Fitting a nanobody to an Enterococcus YopX family protein

The binder covers a surface of this Enterococcus YopX family protein where strands and loops meet a short helical stretch near the C-terminus, mixing hydrophobic and acidic side chains. All outcomes here are predictions drawn from modeled target–binder complexes, with neither structures nor binding measured.

Target: MIPRFRAWDKKTETIQEIESISFKEKKLVIDQKSVTWFNSDYIRNFGEVELMQSTGLKDKNGVGIFDGDVVLVNVSNGFDHLVNEKTVVQESEFHSGLICKSLASGMEYRVFKHKKMDYEYEVIGNIYENPDLLDSDLVEVD

Starting nanobody: DVQLQESGGGLVQAGGSLRLSCAASGSILSLHAIGWWRQAPGKEREFVARILSTGEIKLADSVKGRFTISIDSAENTLALQMNRLKPEDTAVYYCFAVRRALYWGQGTQVTVSS

In silico complex, binder last:
Amino acid sequence: MIPRFRAWDKKTETIQEIESISFKEKKLVIDQKSVTWFNSDYIRNFGEVELMQSTGLKDKNGVGIFDGDVVLVNVSNGFDHLVNEKTVVQESEFHSGLICKSLASGMEYRVFKHKKMDYEYEVIGNIYENPDLLDSDLVEVD
Amino acid sequence: DVQLQESGGGLVQAGGSLRLSCAASGSILSLHAIGWWRQAPGKEREFVARILSTGEIKLADSVKGRFTISIDSAENTLALQMNRLKPEDTAVYYCFAVRRALYWGQGTQVTVSS
């Protein structure tokens, strides 16, 4: 499986799709249009962005789930009971891989490849574009 | 990876003041956001204050006018100045930071006696 990324671009303060990425050179090219190499506004060093790796999964609305997303988790099974639990997708402290970390409890919840254990996910924003999501454990209801 | 270490907690009488500090393992100015949450006994964590990389500050309504958040770039620390403390402010105070993820410190205890 080829890892997929998007980037928070610190220069433009926007989320950008990536055309190409070089881990050896620690550079990337933003996917906006045909860009020429190094002297383009579309070339970034890794220090100029925050990479957001895909989990490979989509939420209940077909939205891709990425590292740094703010995700509501719903589950009711024999082990967990969560109702619109606000979490941040990030690397686990205890194992390899991305998890949903609860803002209110600090608990880690796995991002299941299949809808095992009745887990449901809804992306509501991310830590870069939606900093106000981090200012409360409450879910904003429209 | 961002490592955070809180300090400055302790016991204080109601109406008193404390200053919390949070040291970060990298440049604080490189962070997207840095701030404080707290957790009272038997309760979930609640937001206290944060500063964005843009300089924008937000405080929870319950602490506005009493708490001040600031960055000391020379010392590479975040500070929370807590004035006119109330028993309801008793909690473990956690520093948090945002870069590639949401990072937490280990917490520092603040106890406000009546």
């Amino acid at each position: 499986m080829i890892p997929r990324f998007r980037a928070w671009d610190k220069k433009t303060e926007t989320i950008q799709e990536i055309e190409s990425i070089s881990f050896k050179e620690k550079k990337l090219v933003i996917d906006q249009k045909s860009v020429t190499w190094f002297n383009s506004d579309y070339i970034r060093n890794f220090g100029e962005v925050e990479l957001m790796q895909s989990t490979g999964l989509k939420d209940k609305n077909g939205v891709g789930i990425f590292d740094g997303d703010v995700v509501l988790v719903n589950v009711s099974n024999g082990f967990d009971h969560l109702v619109n639990e606000k979490t941040v997708v990030q690397e686990s402290e205890f194992h390899s891989g991305l998890i949903c970390k609860s803002l209110a409890s600090g608990m880690e919840y796995r991002v299941f490849k299949h809808k095992k254990m009745d887990y449901e996910y809804e992306v509501i924003g991310n830590i870069y574009e939606n900093p106000d999501l981090l200012d409360s454990d409450l879910v904003e209801v429209d | 990876d961002v490592q955070l270490q809180e300090s400055g907690g302790g016991l204080v009488q109601a109406g008193g003041s404390l200053r919390l500090s949070c040291a970060a393992s990298g440049s604080i100015l490189s962070l997207h956001a840095i701030g404080w949450w707290r957790q009272a006994p038997g309760k979930e964590r609640e937001f206290v204050a944060r500063i964005l990389s843009t300089g924008e500050i937000k405080l929870a309504d319950s602490v506005k006018g009493r708490f001040t958040i600031s960055i000391d770039s020379a010392e590479n620390t975040l500070a929370l100045q807590m004035n006119r403390l109330k028993p309801e402010d008793t909690a473990v105070y956690y520093c948090f930071a945002v870069r590639r993820a949401l990072y937490w410190g280990q917490g520092t205890q603040v106890t406000v006696s009546s």

Numbering is sequential along each chain, rather than following an antibody scheme. Every edit is in the binder, and each variant is made from and compared with the running best, initially the starting nanobody.

Problem: What does T54S in CDR2 do?

Solution: Predicted affinity is about the same, so Thr54 stays. Neither threonine nor serine makes steady contact with the target, which may explain why removing a methyl group matters little.

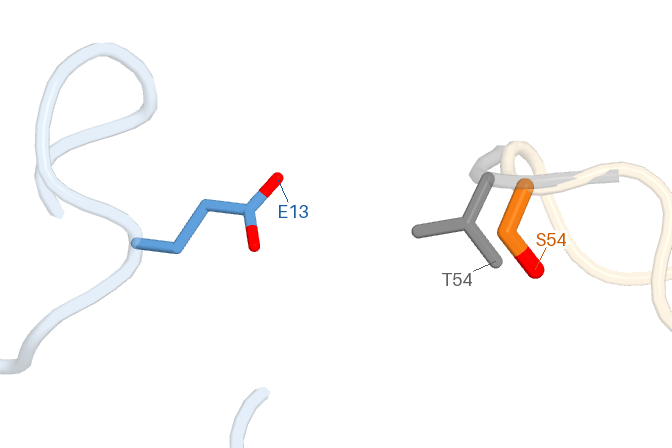
T54S near target Glu13, with the old side chain gray, the new one orange and target residues blue. Dashes in these pictures mark polar contacts in a single prediction; the text follows the consensus of the predictions, so the two can differ.

Problem: How does R99Y in CDR3 fare?

Solution: Computed binding goes down, and the edit is dropped. The backbone of binder Arg99 hydrogen-bonds to target Tyr128, whereas the tyrosine variant has no reliable placement on the target.

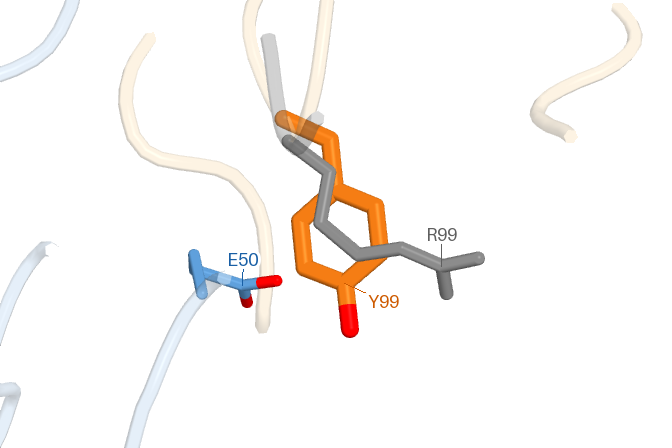
R99Y with target Glu50.

Problem: What about R99I?

Solution: The predicted effect is negative, and Arg99 stays. Again the complex cannot be modeled confidently. Both replacements retain a backbone, so the Tyr128 bond alone explains little; arginine's charge or flexibility may suit this acidic target.

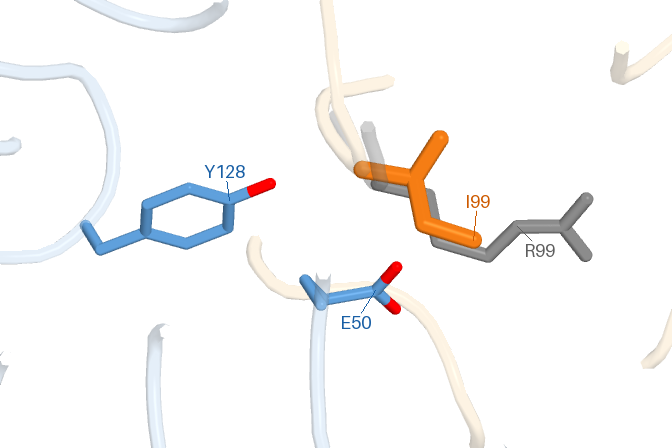
R99I laid onto the earlier design's pose, with target Glu50 and Tyr128.

Problem: What follows from K58R in CDR2 with L102I in CDR3?

Solution: Predicted affinity is higher, and this becomes the running best. Binder Lys58 lay against target Asp135 in a salt bridge; arginine pairs with Asp132 instead, and its broad charged tip plausibly suits these neighboring acids. Ile102 keeps leucine's contact with target Val88 and backbone hydrogen bond to Gln90, but loses Leu103 in this model. Binder Arg100 also loses its salt bridge to target Asp67. Neither edit can be credited alone.

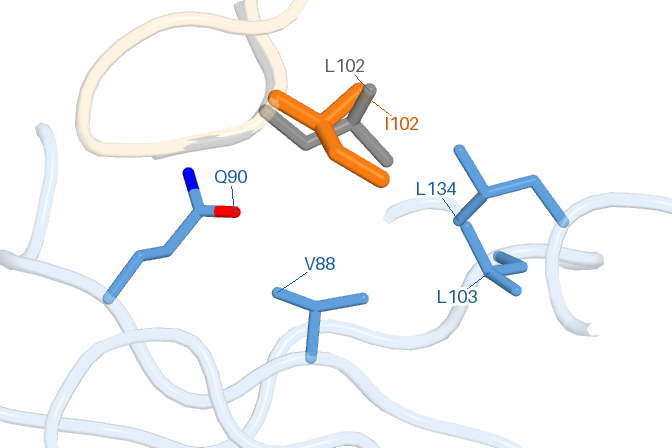
L102I with target Val88, Gln90, Leu103 and Leu134.

Problem: How does L52Y in CDR2 fare alongside I102L?

Solution: Computed binding goes down sharply, and both edits are discarded. Binder Leu52 rested on target Pro131 and Ile102 on Val88, but this variant has no dependable pose. Since the starting design accommodated Leu102, the bulky tyrosine is the likelier cause.

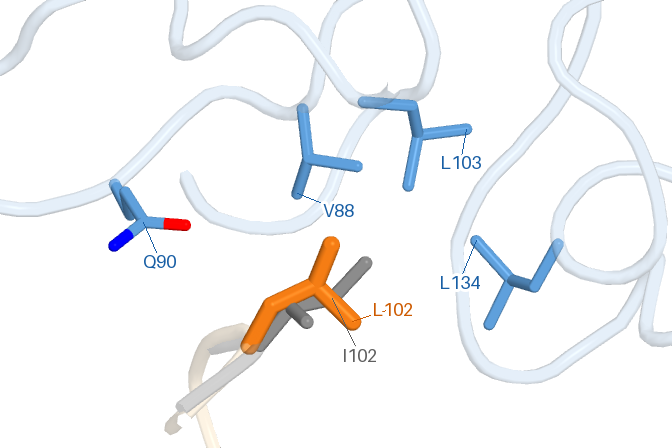
I102L with target Val88, Gln90, Leu103 and Leu134.

Problem: What does A33I in CDR1 do?

Solution: The predicted effect is positive, and Ile33 joins the running best. Alanine made no lasting contact, while isoleucine reaches target Pro131, probably burying more nonpolar surface. In the binder's framework, Trp37 gains contact with target Asp137, Glu44 sits near that like charge, and Arg45 stops packing against Ala104.

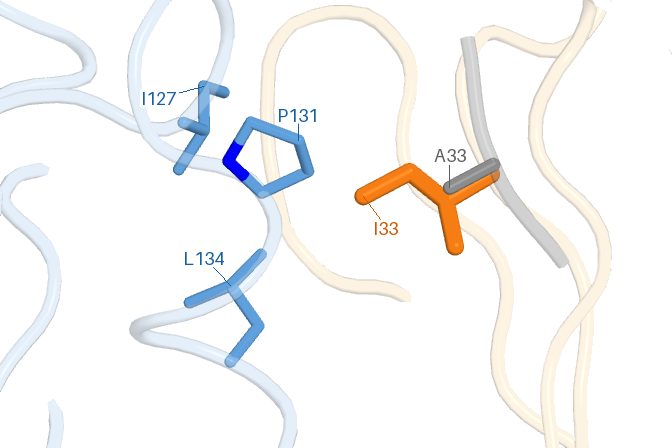
A33I with target Ile127, Pro131 and Leu134.

Problem: What happens with I102S?

Solution: Predicted affinity is far lower, so Ile102 stays. In the running best it touches target Val88 and Leu134, and its backbone bonds to Gln90. With serine, no trustworthy pose emerges. A small polar side chain probably leaves this hydrophobic patch unfilled.

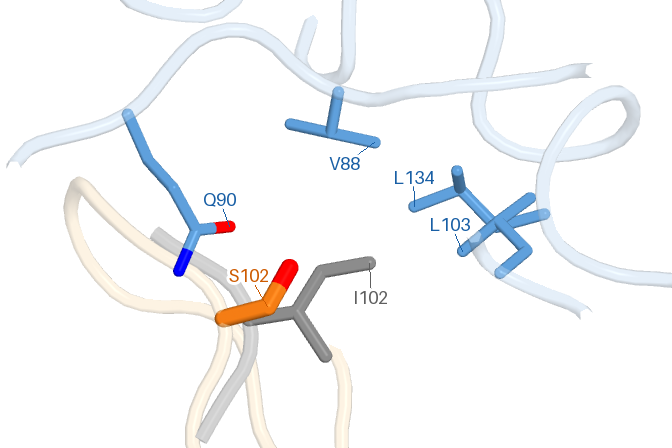
I102S laid onto the earlier design's pose, with target Val88, Gln90, Leu103 and Leu134.

Problem: How does L52F fare?

Solution: Computed binding goes down, and leucine is retained. Phenylalanine touches target Pro131 just as leucine does, and binder Glu56 no longer sits near the like charge of target Asp132. These contacts do not explain the loss, though a rigid ring may fit less well.

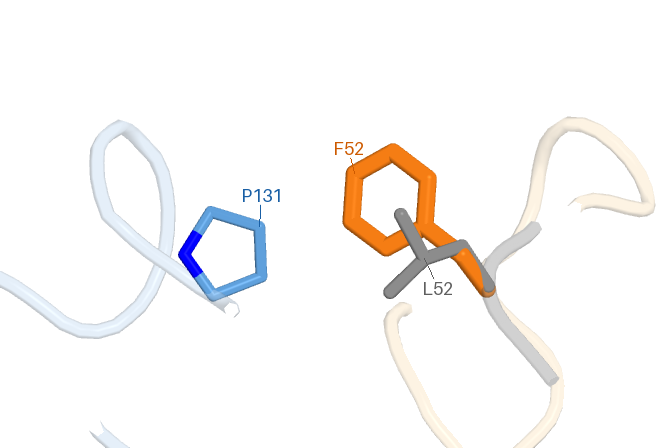
L52F with target Pro131.

Problem: What is the effect of L29S in CDR1?

Solution: Predicted affinity is higher, and Ser29 is carried forward. Neither side chain holds a contact with the target, although binder Arg45 regains its packing against target Ala104. The benefit may be indirect, perhaps through loop shape, but the contacts leave the cause open.

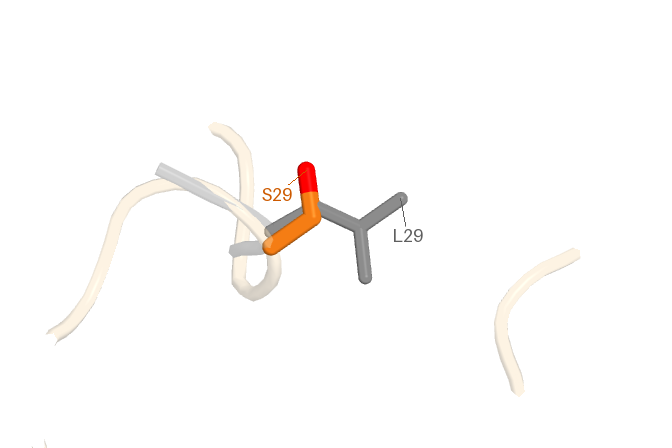
L29S, with no target residue close enough to be drawn.

Problem: What does L52F do with Ser29 in place?

Solution: The predicted effect is strongly negative, and Leu52 stays. As before, the ring meets target Pro131 and binder Glu56 is no longer close to target Asp132. The repeat supports a preference for leucine, without revealing why the drop is larger.

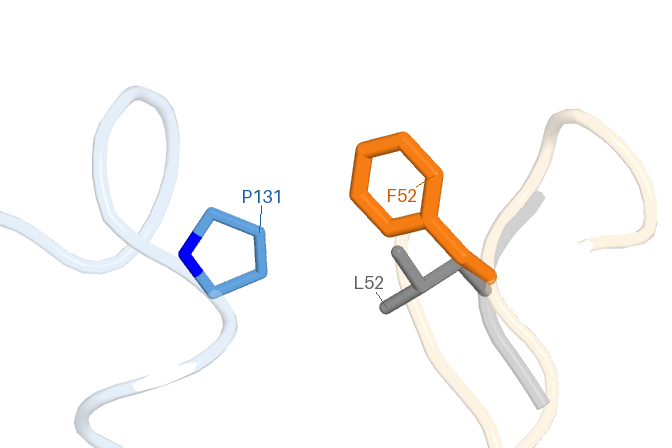
L52F in the Ser29 background, with target Pro131.

Problem: What comes of L52I together with R100Y in CDR3?

Solution: Computed binding goes down steeply, and neither edit is kept. In the running best, binder Leu52 contacts target Pro131, and Arg100 lies against target Glu50 in a salt bridge. The variant cannot be placed confidently. Tyrosine removes the positive charge and isoleucine moves the branch toward the backbone; either could be responsible.

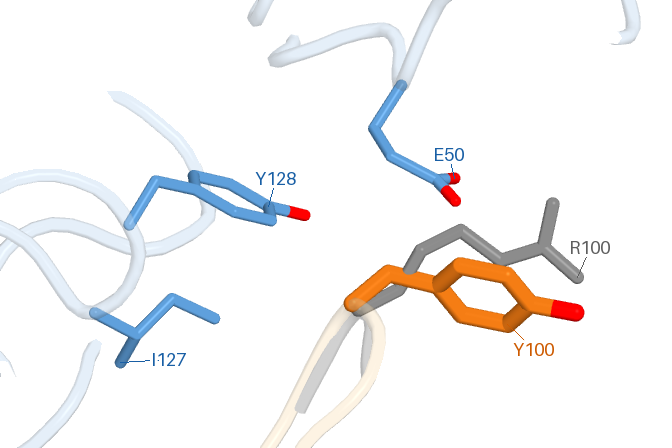
R100Y with target Glu50, Ile127 and Tyr128.

Problem: How do A101V and I102Q in CDR3 fare together?

Solution: Predicted affinity is much lower, so both are dropped. Binder Ala101 sat against target Gln90, and Ile102 against Val88, Leu103 and Leu134; the new pose is uncertain. A polar amide among hydrophobic residues would echo the serine result, but valine might also crowd Gln90.

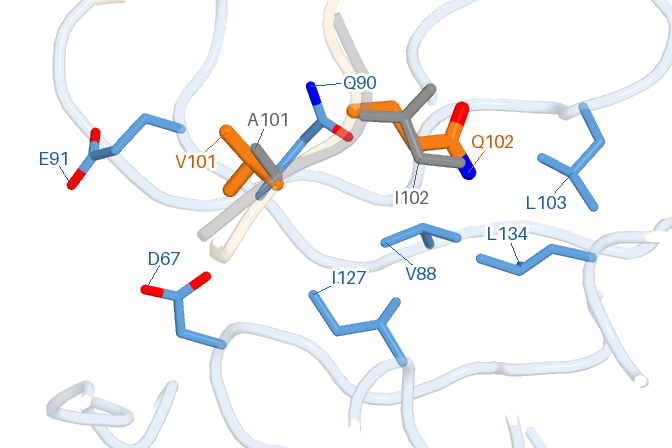
I102Q and A101V laid onto the earlier design's pose, with target residues including Val88, Gln90, Leu103 and Leu134.

Problem: What happens when H32L in CDR1 accompanies R58N?

Solution: The predicted effect is strongly negative, and the running best stands. Leu32 still touches target Tyr128 but cannot make histidine's hydrogen bonds to the backbone of Ile127 and Tyr128. Binder Arg58 had been bridging target Asp132 and Asp135, whereas neutral asparagine only grazes Asp135. Binder Arg99 also loses its bond to Tyr128. New contacts, from binder Arg50 to the target's Pro131 backbone and from binder Val98 to Leu134, apparently fail to compensate. Either edit, or both, could account for the drop.

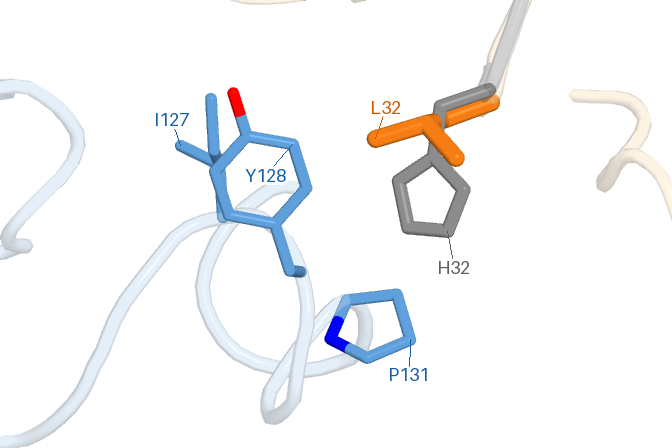
H32L with target Ile127, Tyr128 and Pro131.

Problem: What do I33Y and I102M do together?

Solution: Computed binding goes up, and both enter the running best. Tyr33 keeps isoleucine's contact with target Pro131, adds packing on Leu134, and hydrogen-bonds to Asp135 and the Leu134 backbone. A ring tipped with a hydroxyl seems suited to this boundary between nonpolar and acidic surface. Flexible Met102 keeps target Val88, Leu103 and the Gln90 backbone-mediated bond, trading Leu134 for Lys101. Binder Trp37 shifts from target Asp137 to Asp135, and Arg45 exchanges its backbone-to-backbone bond with Ala104 for hydrogen bonds to the backbone of Leu103 and Ala104. The gain belongs to the pair.

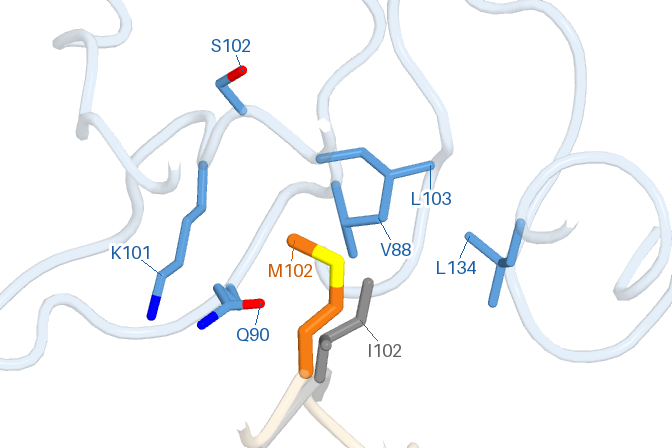
I102M with target Val88, Gln90, Lys101, Ser102, Leu103 and Leu134.

Problem: How does R50S in CDR2 fare with F96W in CDR3?

Solution: Predicted affinity is far lower, and both edits are discarded. Binder Arg50 formed salt bridges with target Asp132 and Asp135, while serine only hydrogen-bonds to Asp135. Binder Phe96 touched target Leu103; the larger tryptophan meets Leu134 instead. Binder Tyr33 loses its bond to the Leu134 backbone, and Glu44 approaches target Glu85, a like charge. Losing the salt bridges is a plausible cause, though tryptophan may contribute.

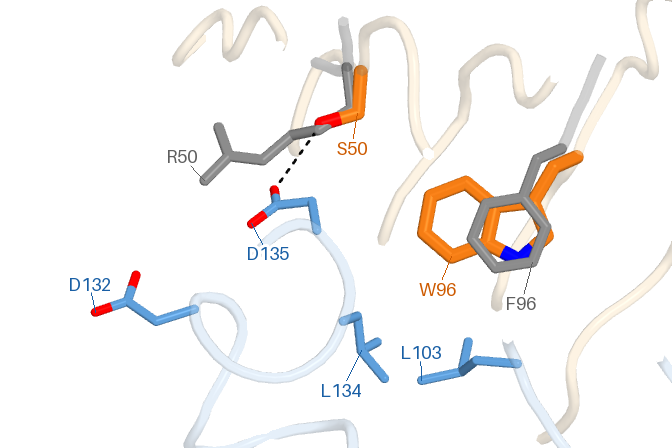
R50S and F96W with target Leu103, Asp132, Leu134 and Asp135.

The best design overall carries L29S, A33Y, K58R and L102M relative to the start. Its predicted affinity is far higher, and its interface is modeled with confidence.

Final nanobody: DVQLQESGGGLVQAGGSLRLSCAASGSISSLHYIGWWRQAPGKEREFVARILSTGEIRLADSVKGRFTISIDSAENTLALQMNRLKPEDTAVYYCFAVRRAMYWGQGTQVTVSS

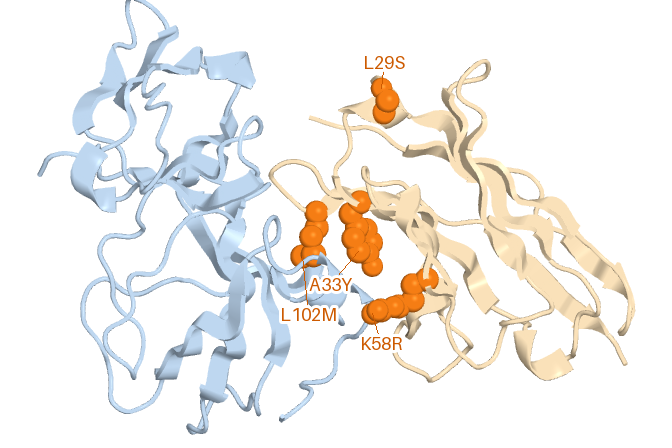
The final complex, with the target pale blue, the binder pale orange and side chains that differ from the start as orange spheres.

The predictions favor a binder that meets target Asp132 and Asp135 with arginines at 50 and 58, and keeps Arg99 and Arg100 in CDR3, the latter beside target Glu50. Around target Pro131 and Leu134, they favor leucine at binder position 52 and a substantial side chain at 33, with tyrosine offering both packing and hydrogen bonds. The target's Val88 and Leu103 patch appears to want a hydrophobic residue such as methionine or isoleucine at binder position 102, supported by Ala101 and Phe96. Binder His32 supplies a hydrogen bond to the target's Ile127 backbone, and serine is preferred to leucine at 29.

The clearest things to avoid, on predicted binding, are phenylalanine at 52, tyrosine or isoleucine at 99, and serine at 102. Removing the arginine at 50, 58 or 100, or replacing His32, also looks unfavorable, although those changes were tested only alongside other edits.